The target was the FKBP-type domain of FK506-binding protein 2, a prolyl isomerase from Candida glabrata. The site was a pocket lined with aromatic and aliphatic side chains, bordered by a charged rim and a glycine-rich loop.

Target sequence: GDMVSVHYTGSLAENGKVFDSSLRRNEPIQFKLGAGQVIAGWEQGITGMCLGEKRTLHIPPELAYGSRGAGGVIPPNAVLDFDVELVDIA

The starting design, an 87-residue minibinder: MKTYEVYDIETGETFTAEEVDADEDLIYIKAPEGYRLSDSEGRPPSLALANRTRLPDGTLRAVAYGSYAFAPEDEDNFFSEVDVREQ

Here is the predicted structure of the unmutated complex.
């Protein structure tokens, strides 16, 4: 139930192409863990992180955007790699 | 510092935004407060512009999205098709 702030860089595992980076936006994403506000792979991968901890998440499509993808930016059945850093817990 | 004129194809809204960062694949900009992809607090949205295609008249057609576009239940961070011109 904690509010967390996370810096991330997301890329397609297939080719390494970055599709988003909070570091490039100069702004972390903030969300409530366990509230369904992010994809399941993030919920599972970020739970238990310590403040300041960094992880690389390798997320299968079943825990991301499945066969539909997202906005033409994430293709169908994409495996996603996220480098995440937990920068604040409120 | 680069600035862009951005036209939201779906709503007809137009705004000017400064570039925050860019590479060959992505341009990051700050849109004005109140733009439809702003966060729930109404703060000026940080947008990524992806999948840019140059049209015959020189405009760039792109997909714009905020930080929450990839959250499963955040409709305010969905994607928008935009036309973009460097000023």
């Amino acid at each position: 139930g904690d509010m967390v702030s996370v810096h991330y860089t997301g890329s397609l595992a297939e080719n390494g192409k970055v599709f988003d980076s909070s570091l490039r936006r100069n702004e972390p994403i903030q969300f409530k863990l366990g509230a369904g506000q992010v994809i399941a792979g993030w919920e599972q991968g970020i739970t238990g992180m310590c403040l300041g901890e960094k992880r690389t998440l390798h997320i299968p499509p079943e825990l991301a955007y499945g066969s539909r993808g997202a906005g033409g930016v994430i293709p169908p059945n994409a495996v996603l790699d996220f480098d995440v850093e937990l920068v604040d817990i409120a | 510092m680069k600035t862009y004129e951005v036209y939201d194809i779906e709503t007809g809204e137009t705004f000017t935004a400064e570039e925050v960062d860019a590479d060959e694949d992505l341009i990051y900009i700050k849109a004005p407060e109140g733009y439809r992809l702003s966060d729930s607090e109404g703060r000026p949205p940080s947008l990524a512009l992806a999948n840019r295609t140059r049209l015959p008249d020189g405009t760039l057609r792109a997909v714009a999205y905020g930080s929450y576009a990839f959250a499963p239940e955040d409709e305010d961070n969905f994607f928008s098709e935009v036309d973009v011109r460097e000023q």

All structures here were modelled, and every statement about binding is a prediction drawn from them, not a measurement. Each variant was made from the baseline, meaning the best design so far, and its replacements were kept only if predicted binding improved.

The first variant combined L26N, F70M and P72I, and predicted binding was reduced. On a binder strand, L26 had rested against target V18 and F19, whereas asparagine hydrogen-bonded to the F19 backbone. In a binder loop, M70 reached target I29 and I72 grazed target Y65. The lost hydrophobic contact may have outweighed these gains.

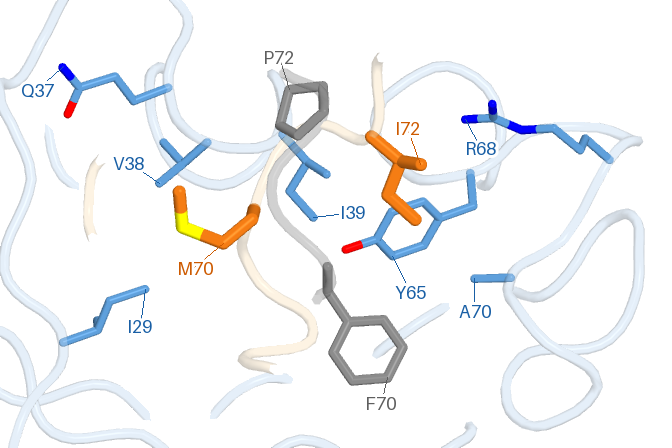
F70M and P72I near target I29 and Y65, with old side chains in gray, new ones in orange and target residues in blue. These views use one predicted model apiece and draw its polar contacts as dashes; only those that persist from model to model count as bonds in the text.

With the loop replacements P45K, Y68S and F70Y, predicted affinity was higher. Neither P45 nor Y68 had held a steady contact, but K45 lay against target E27 and bonded to it through its backbone. The small S68 settled against target F19 and D20, hydrogen-bonding to D20 and, through its backbone, to target Y65. Y70 kept its own backbone bond to that tyrosine and added contact with target I29. No single replacement could take the credit, and all three entered the baseline.

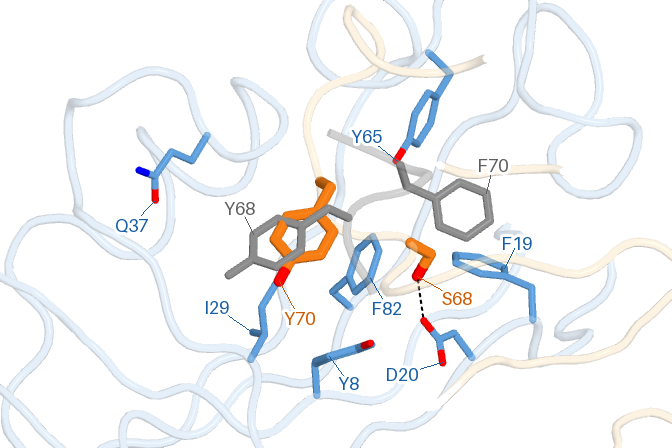
Y68S and F70Y near target F19, D20, I29 and Y65, with the old binder laid onto the new pose.

A71W left predicted binding essentially unchanged. In the binder's loop, alanine had touched target V38 and formed a backbone-to-backbone hydrogen bond with Q37. Tryptophan kept both and also reached target I39 and Y65, but the extra surface brought no evident benefit, so alanine stayed.

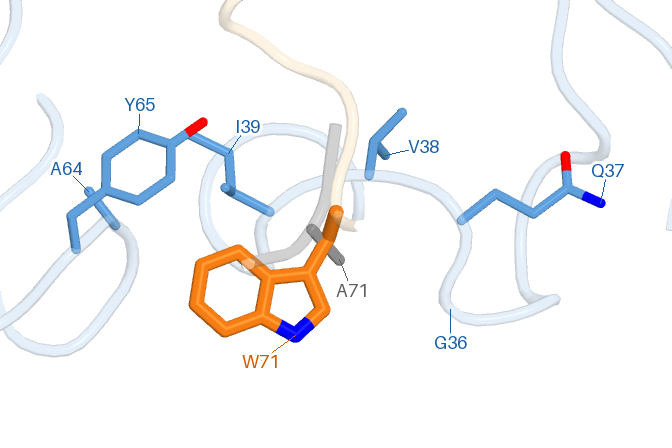
A71W beside target Q37, V38, I39 and Y65.

Together, D21F, Y28E and K45T were predicted to be very harmful. On neighboring binder strands, D21 had formed a salt bridge with target R24, while Y28 lay against R24 and R25 and bonded to the S21 backbone. The variant could not be placed reliably on the target. Stripping R24 of both an acidic and an aromatic partner was one plausible cause.

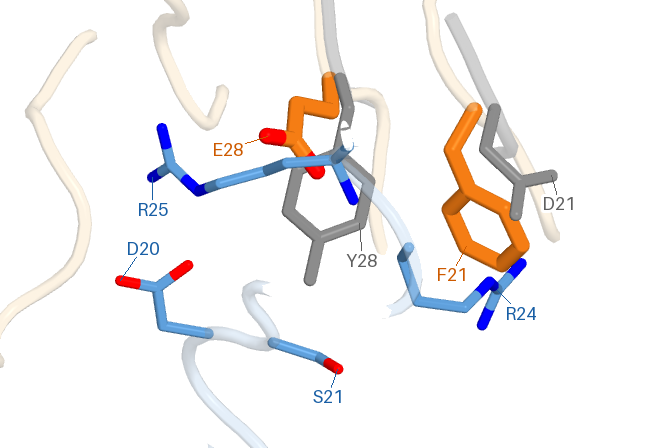
Y28E and D21F laid onto the earlier pose, near target S21, R24 and R25.

P72V alone sharply reduced predicted binding. Both proline and valine rested on target Y65, so the contacts did not explain the drop. Proline restricts the backbone and may have helped hold this binder loop in shape.

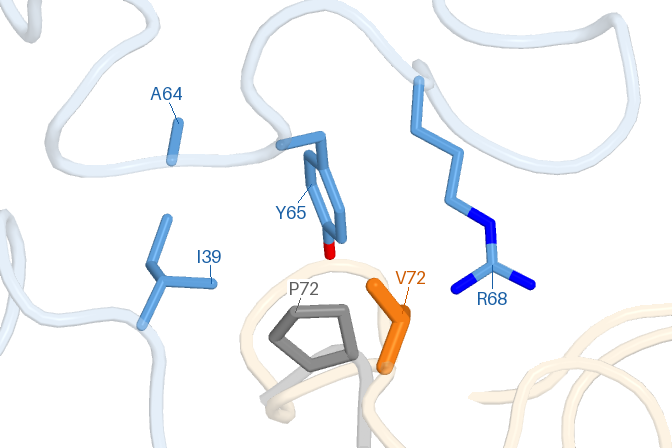
P72V near target I39, A64 and Y65.

For Y28F, Y65T and E73S, predicted affinity was lower. F28 still lay against target R24 and R25 but lacked the hydroxyl that had bonded to the S21 backbone. On another strand, T65 gave up the binder tyrosine's contacts with target F19, D20 and V73, and made a backbone bond to R25. Binder position 73 had no steady contact either way, leaving the two lost tyrosines as the likelier causes.

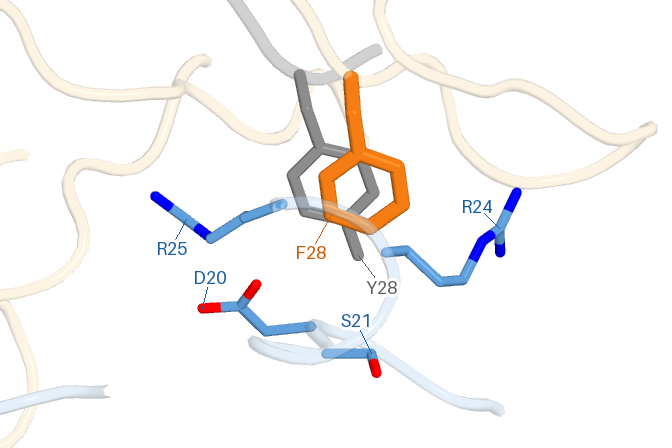
Y28F beside target S21, R24 and R25.

E75Q was predicted to be harmless, though no improvement. The binder's loop glutamate had formed a salt bridge with target R68, while glutamine leaned on target Y65 and A70. Either the exchange was even or the salt bridge had contributed little, and the baseline kept E75.

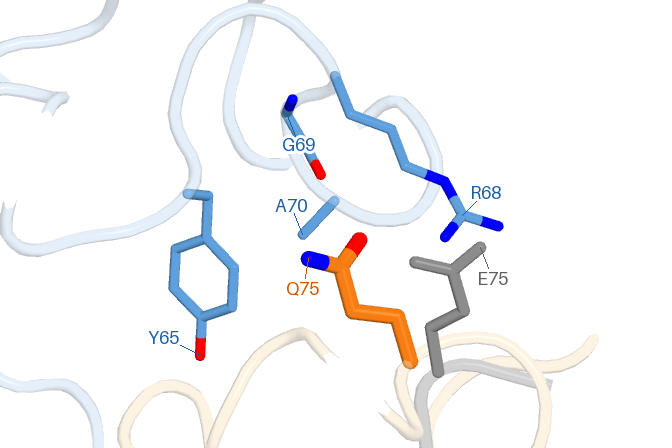
E75Q with target Y65, R68 and A70.

The strand replacements S46D, A48L and V63R were predicted to diminish binding greatly, and no trustworthy pose emerged. Binder S46 had hydrogen-bonded to target R25, A48 had brushed that arginine, and V63 had sat against target V73. An acid near target E27, or a long charged side chain in the valine's hydrophobic spot, could have been responsible.

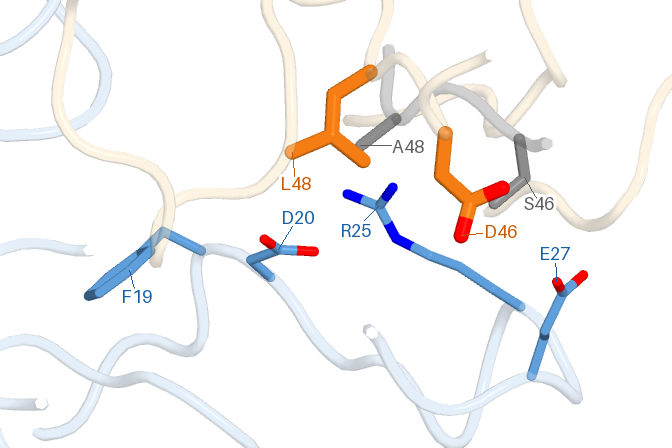
S46D and A48L near target R25 and E27.

Tried by itself, S46E reduced predicted binding. Glutamate still touched target R25 but lost the serine's hydrogen bonds to it, and brought a negative charge close to target E27. An acid can look like a natural partner for arginine, but here repulsion from the neighboring glutamate probably worked against it.

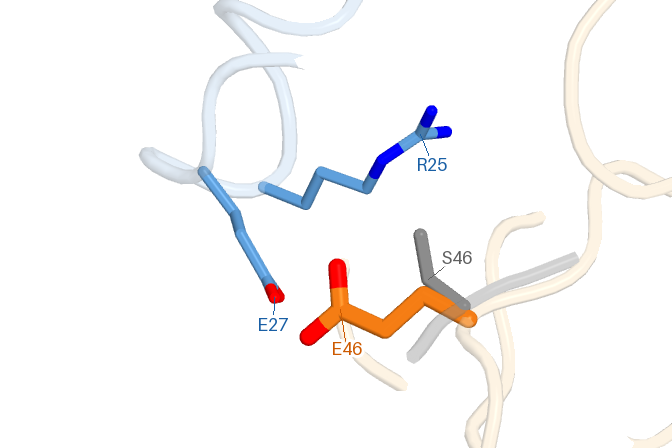
S46E with target R25 and E27.

N51A was predicted to boost binding greatly. The asparagine, on a binder strand, had hydrogen-bonded to the backbone of target G72, whereas alanine made no lasting contact. However, binder R52 now bonded to the backbone of target G71, and binder F79 reached target Y65. Removing the asparagine may have allowed a better fit against the glycine-rich loop. This variant became the baseline.

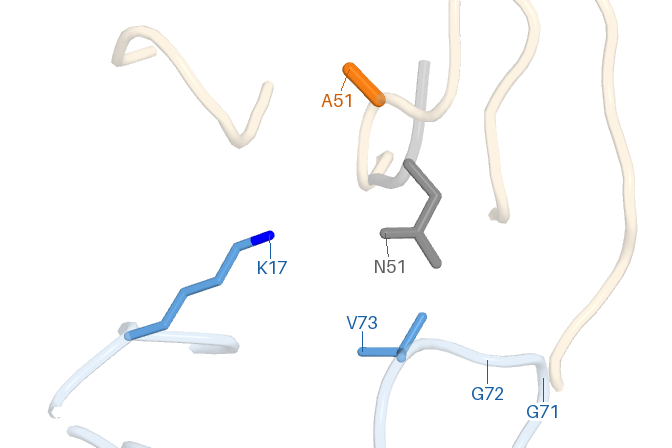
N51A near target G71, G72 and V73.

After A71R, predicted binding was about the same, and the replacement was not kept. Arginine preserved the backbone bond to target Q37 and the contact with V38, and added a hydrogen bond to the G36 backbone. Elsewhere, binder A22 and D23 lost bonds to target R24, perhaps offsetting the gain.

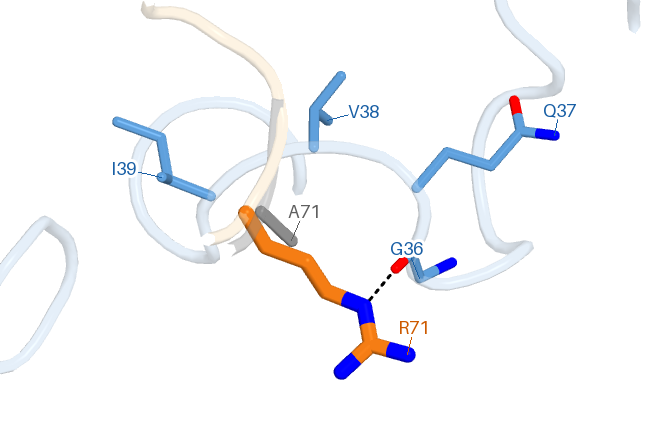
A71R beside target G36, Q37 and V38.

A variant carrying P44R, S67N and N77D, all in loops, had much lower predicted affinity. R44 lost the proline's slight touch on target R25 and E27, while N67 kept the serine's hydrogen bond to target Y8 and also met R25 and I29. D77 lost the asparagine's bond to target Y65, and binder F79 left that tyrosine too. A looser hold there may have contributed.

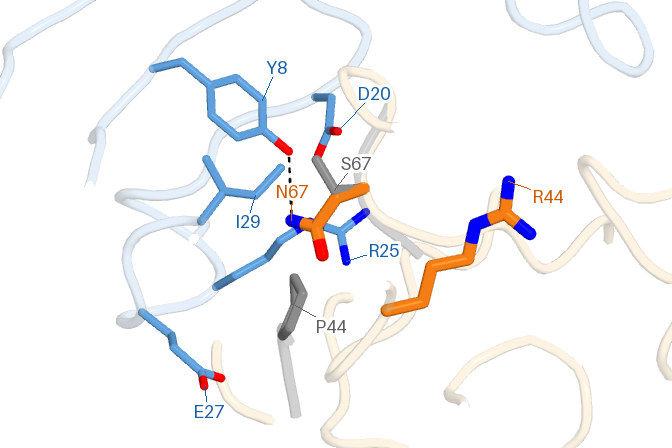
S67N and P44R near target Y8, R25, E27 and I29.

Y28I, L47R and D74E together reduced predicted binding severely, leaving the binder's placement uncertain. Binder L47 and D74 had only skimmed target R25 and Q37, respectively. Suspicion therefore fell on losing the ring and hydroxyl of Y28, although a new arginine near target R25 could also have hurt.

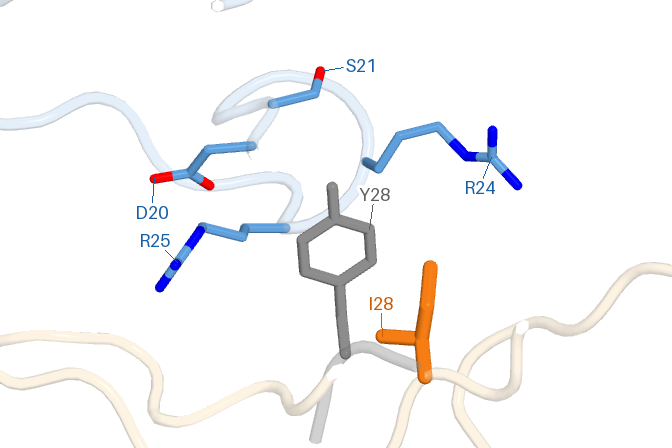
Y28I laid onto the earlier pose, near target S21, R24 and R25.

A71P was predicted to be harmful. Proline touched target Q37 and V38, but the backbone hydrogen bond to Q37 disappeared. Alanine, tryptophan and arginine had all made that bond and fared alike, so proline's lack of a backbone NH was the likely problem.

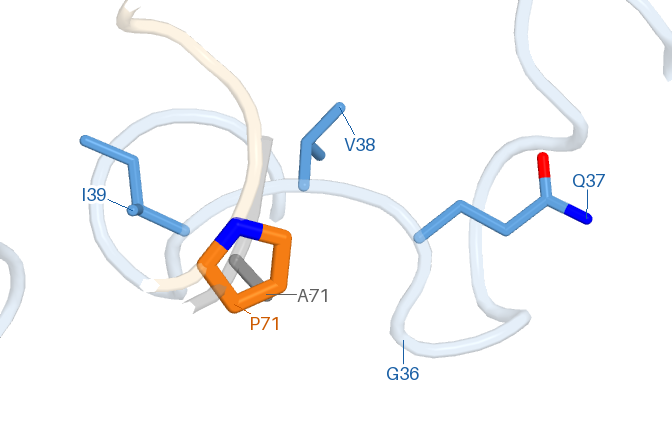
A71P beside target Q37 and V38.

With Y28R, S46Y and A71E, predicted affinity was far lower, and modelling gave no dependable arrangement. In the baseline, the compact S46 had hydrogen-bonded to both target R25 and E27, and tyrosine may have been too large for that role. Arginine in place of Y28 would also have faced the like charges of target R24 and R25.

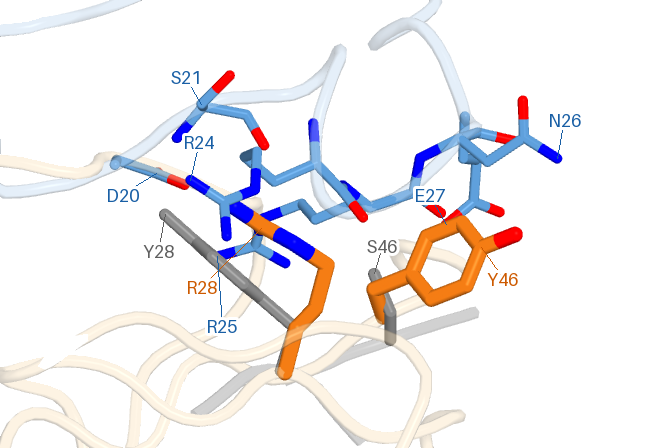
S46Y and Y28R laid onto the earlier pose, near target R24, R25 and E27.

Combining R52P, S67Y and F79Y greatly reduced predicted binding. P52 lost the bond to target G71, and Y67 abandoned target Y8 for F19, D20 and V73. Y79 only grazed target G71 and G72, where phenylalanine had nestled against Y65, A70 and V73. The whole binder shifted and lost bonds to target R24, possibly because of the extra bulk or the proline in a strand.

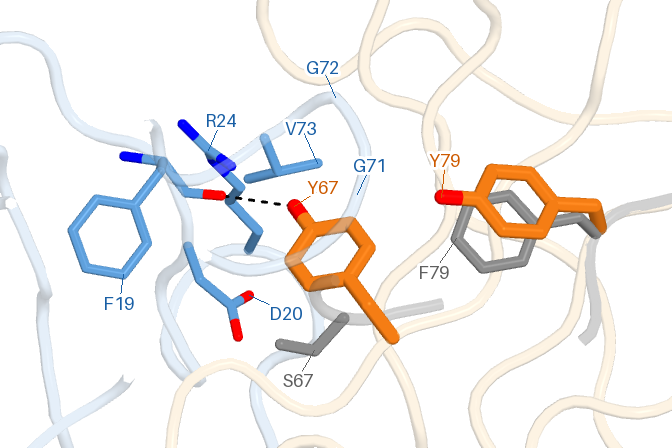
S67Y and F79Y near target F19, D20, G71 and V73, with the old binder laid onto the new pose.

On its own, R52L was predicted to be very harmful, with no reliable bound pose. Leucine's side chain cannot supply the hydrogen bond that arginine had made to the target G71 backbone. This supported the idea that N51A had helped by bringing R52 into play.

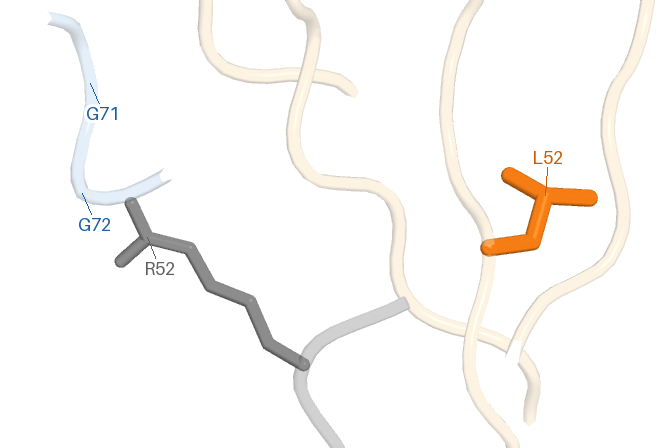
R52L laid onto the earlier pose, near target G71 and G72.

A69L made predicted affinity much lower. In the binder's loop, alanine had touched target W42 at the pocket floor and bonded backbone to backbone with I39. Leucine kept both and also reached target Y8, I29 and F82, but binder K45, Y65 and F79 each lost a contact elsewhere. The larger side chain may have filled the pocket at the expense of the surrounding fit.

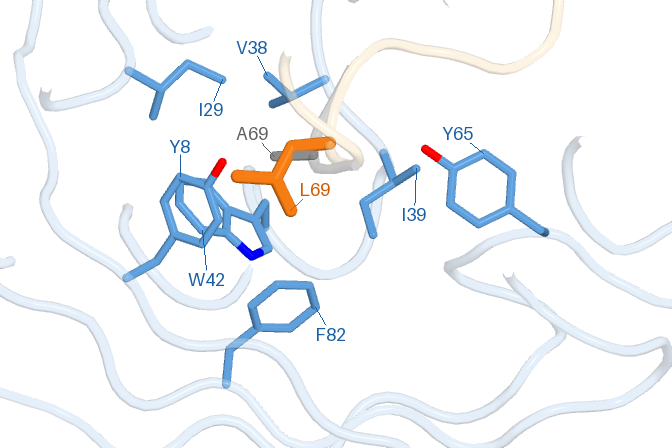
A69L among target Y8, I29, I39, W42 and F82.

The best design overall carried P45K, N51A, Y68S and F70Y, and its predicted binding was greatly improved over the start, with a confidently modelled interface.

Final sequence: MKTYEVYDIETGETFTAEEVDADEDLIYIKAPEGYRLSDSEGRPKSLALAARTRLPDGTLRAVAYGSSAYAPEDEDNFFSEVDVREQ

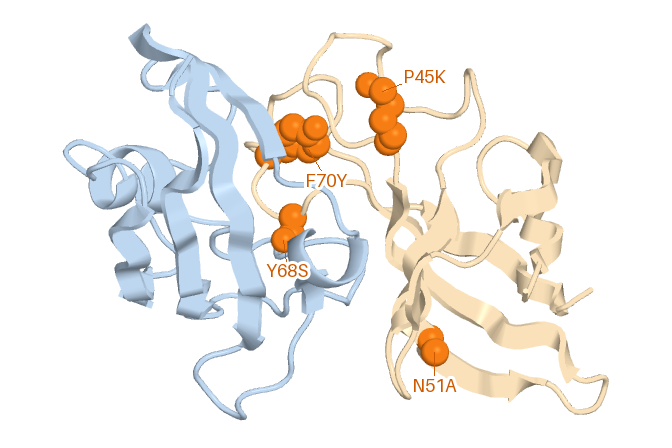
The final complex, with the target in pale blue, the binder in pale orange and side chains that differ from the start as orange spheres.

In the pocket, the predictions favored a binder loop with small residues at 67 to 69, meeting target Y8, D20 and W42, and with backbone hydrogen bonds from 69 and 71 to target I39 and Q37. Position 71 accepted very different side chains, but not proline. Around them, the favored design set Y70 against target I29 and gathered P72, N77 and F79 around target Y65.

At the charged rim, the predictions favored acidic D21 and D23 beside target R24, tyrosine at 28, and K45 with a small, neutral S46 beside target R25 and E27. Binder L26, V63 and Y65 covered target V18, F19 and V73, although these, like several rim positions, were changed only in combination. At the glycine-rich loop, alanine at 51 with arginine at 52 was preferred. The changes to avoid, by these predictions, were an acid at 46, extra bulk at 69, proline at 71, and the loss of R52 or P72.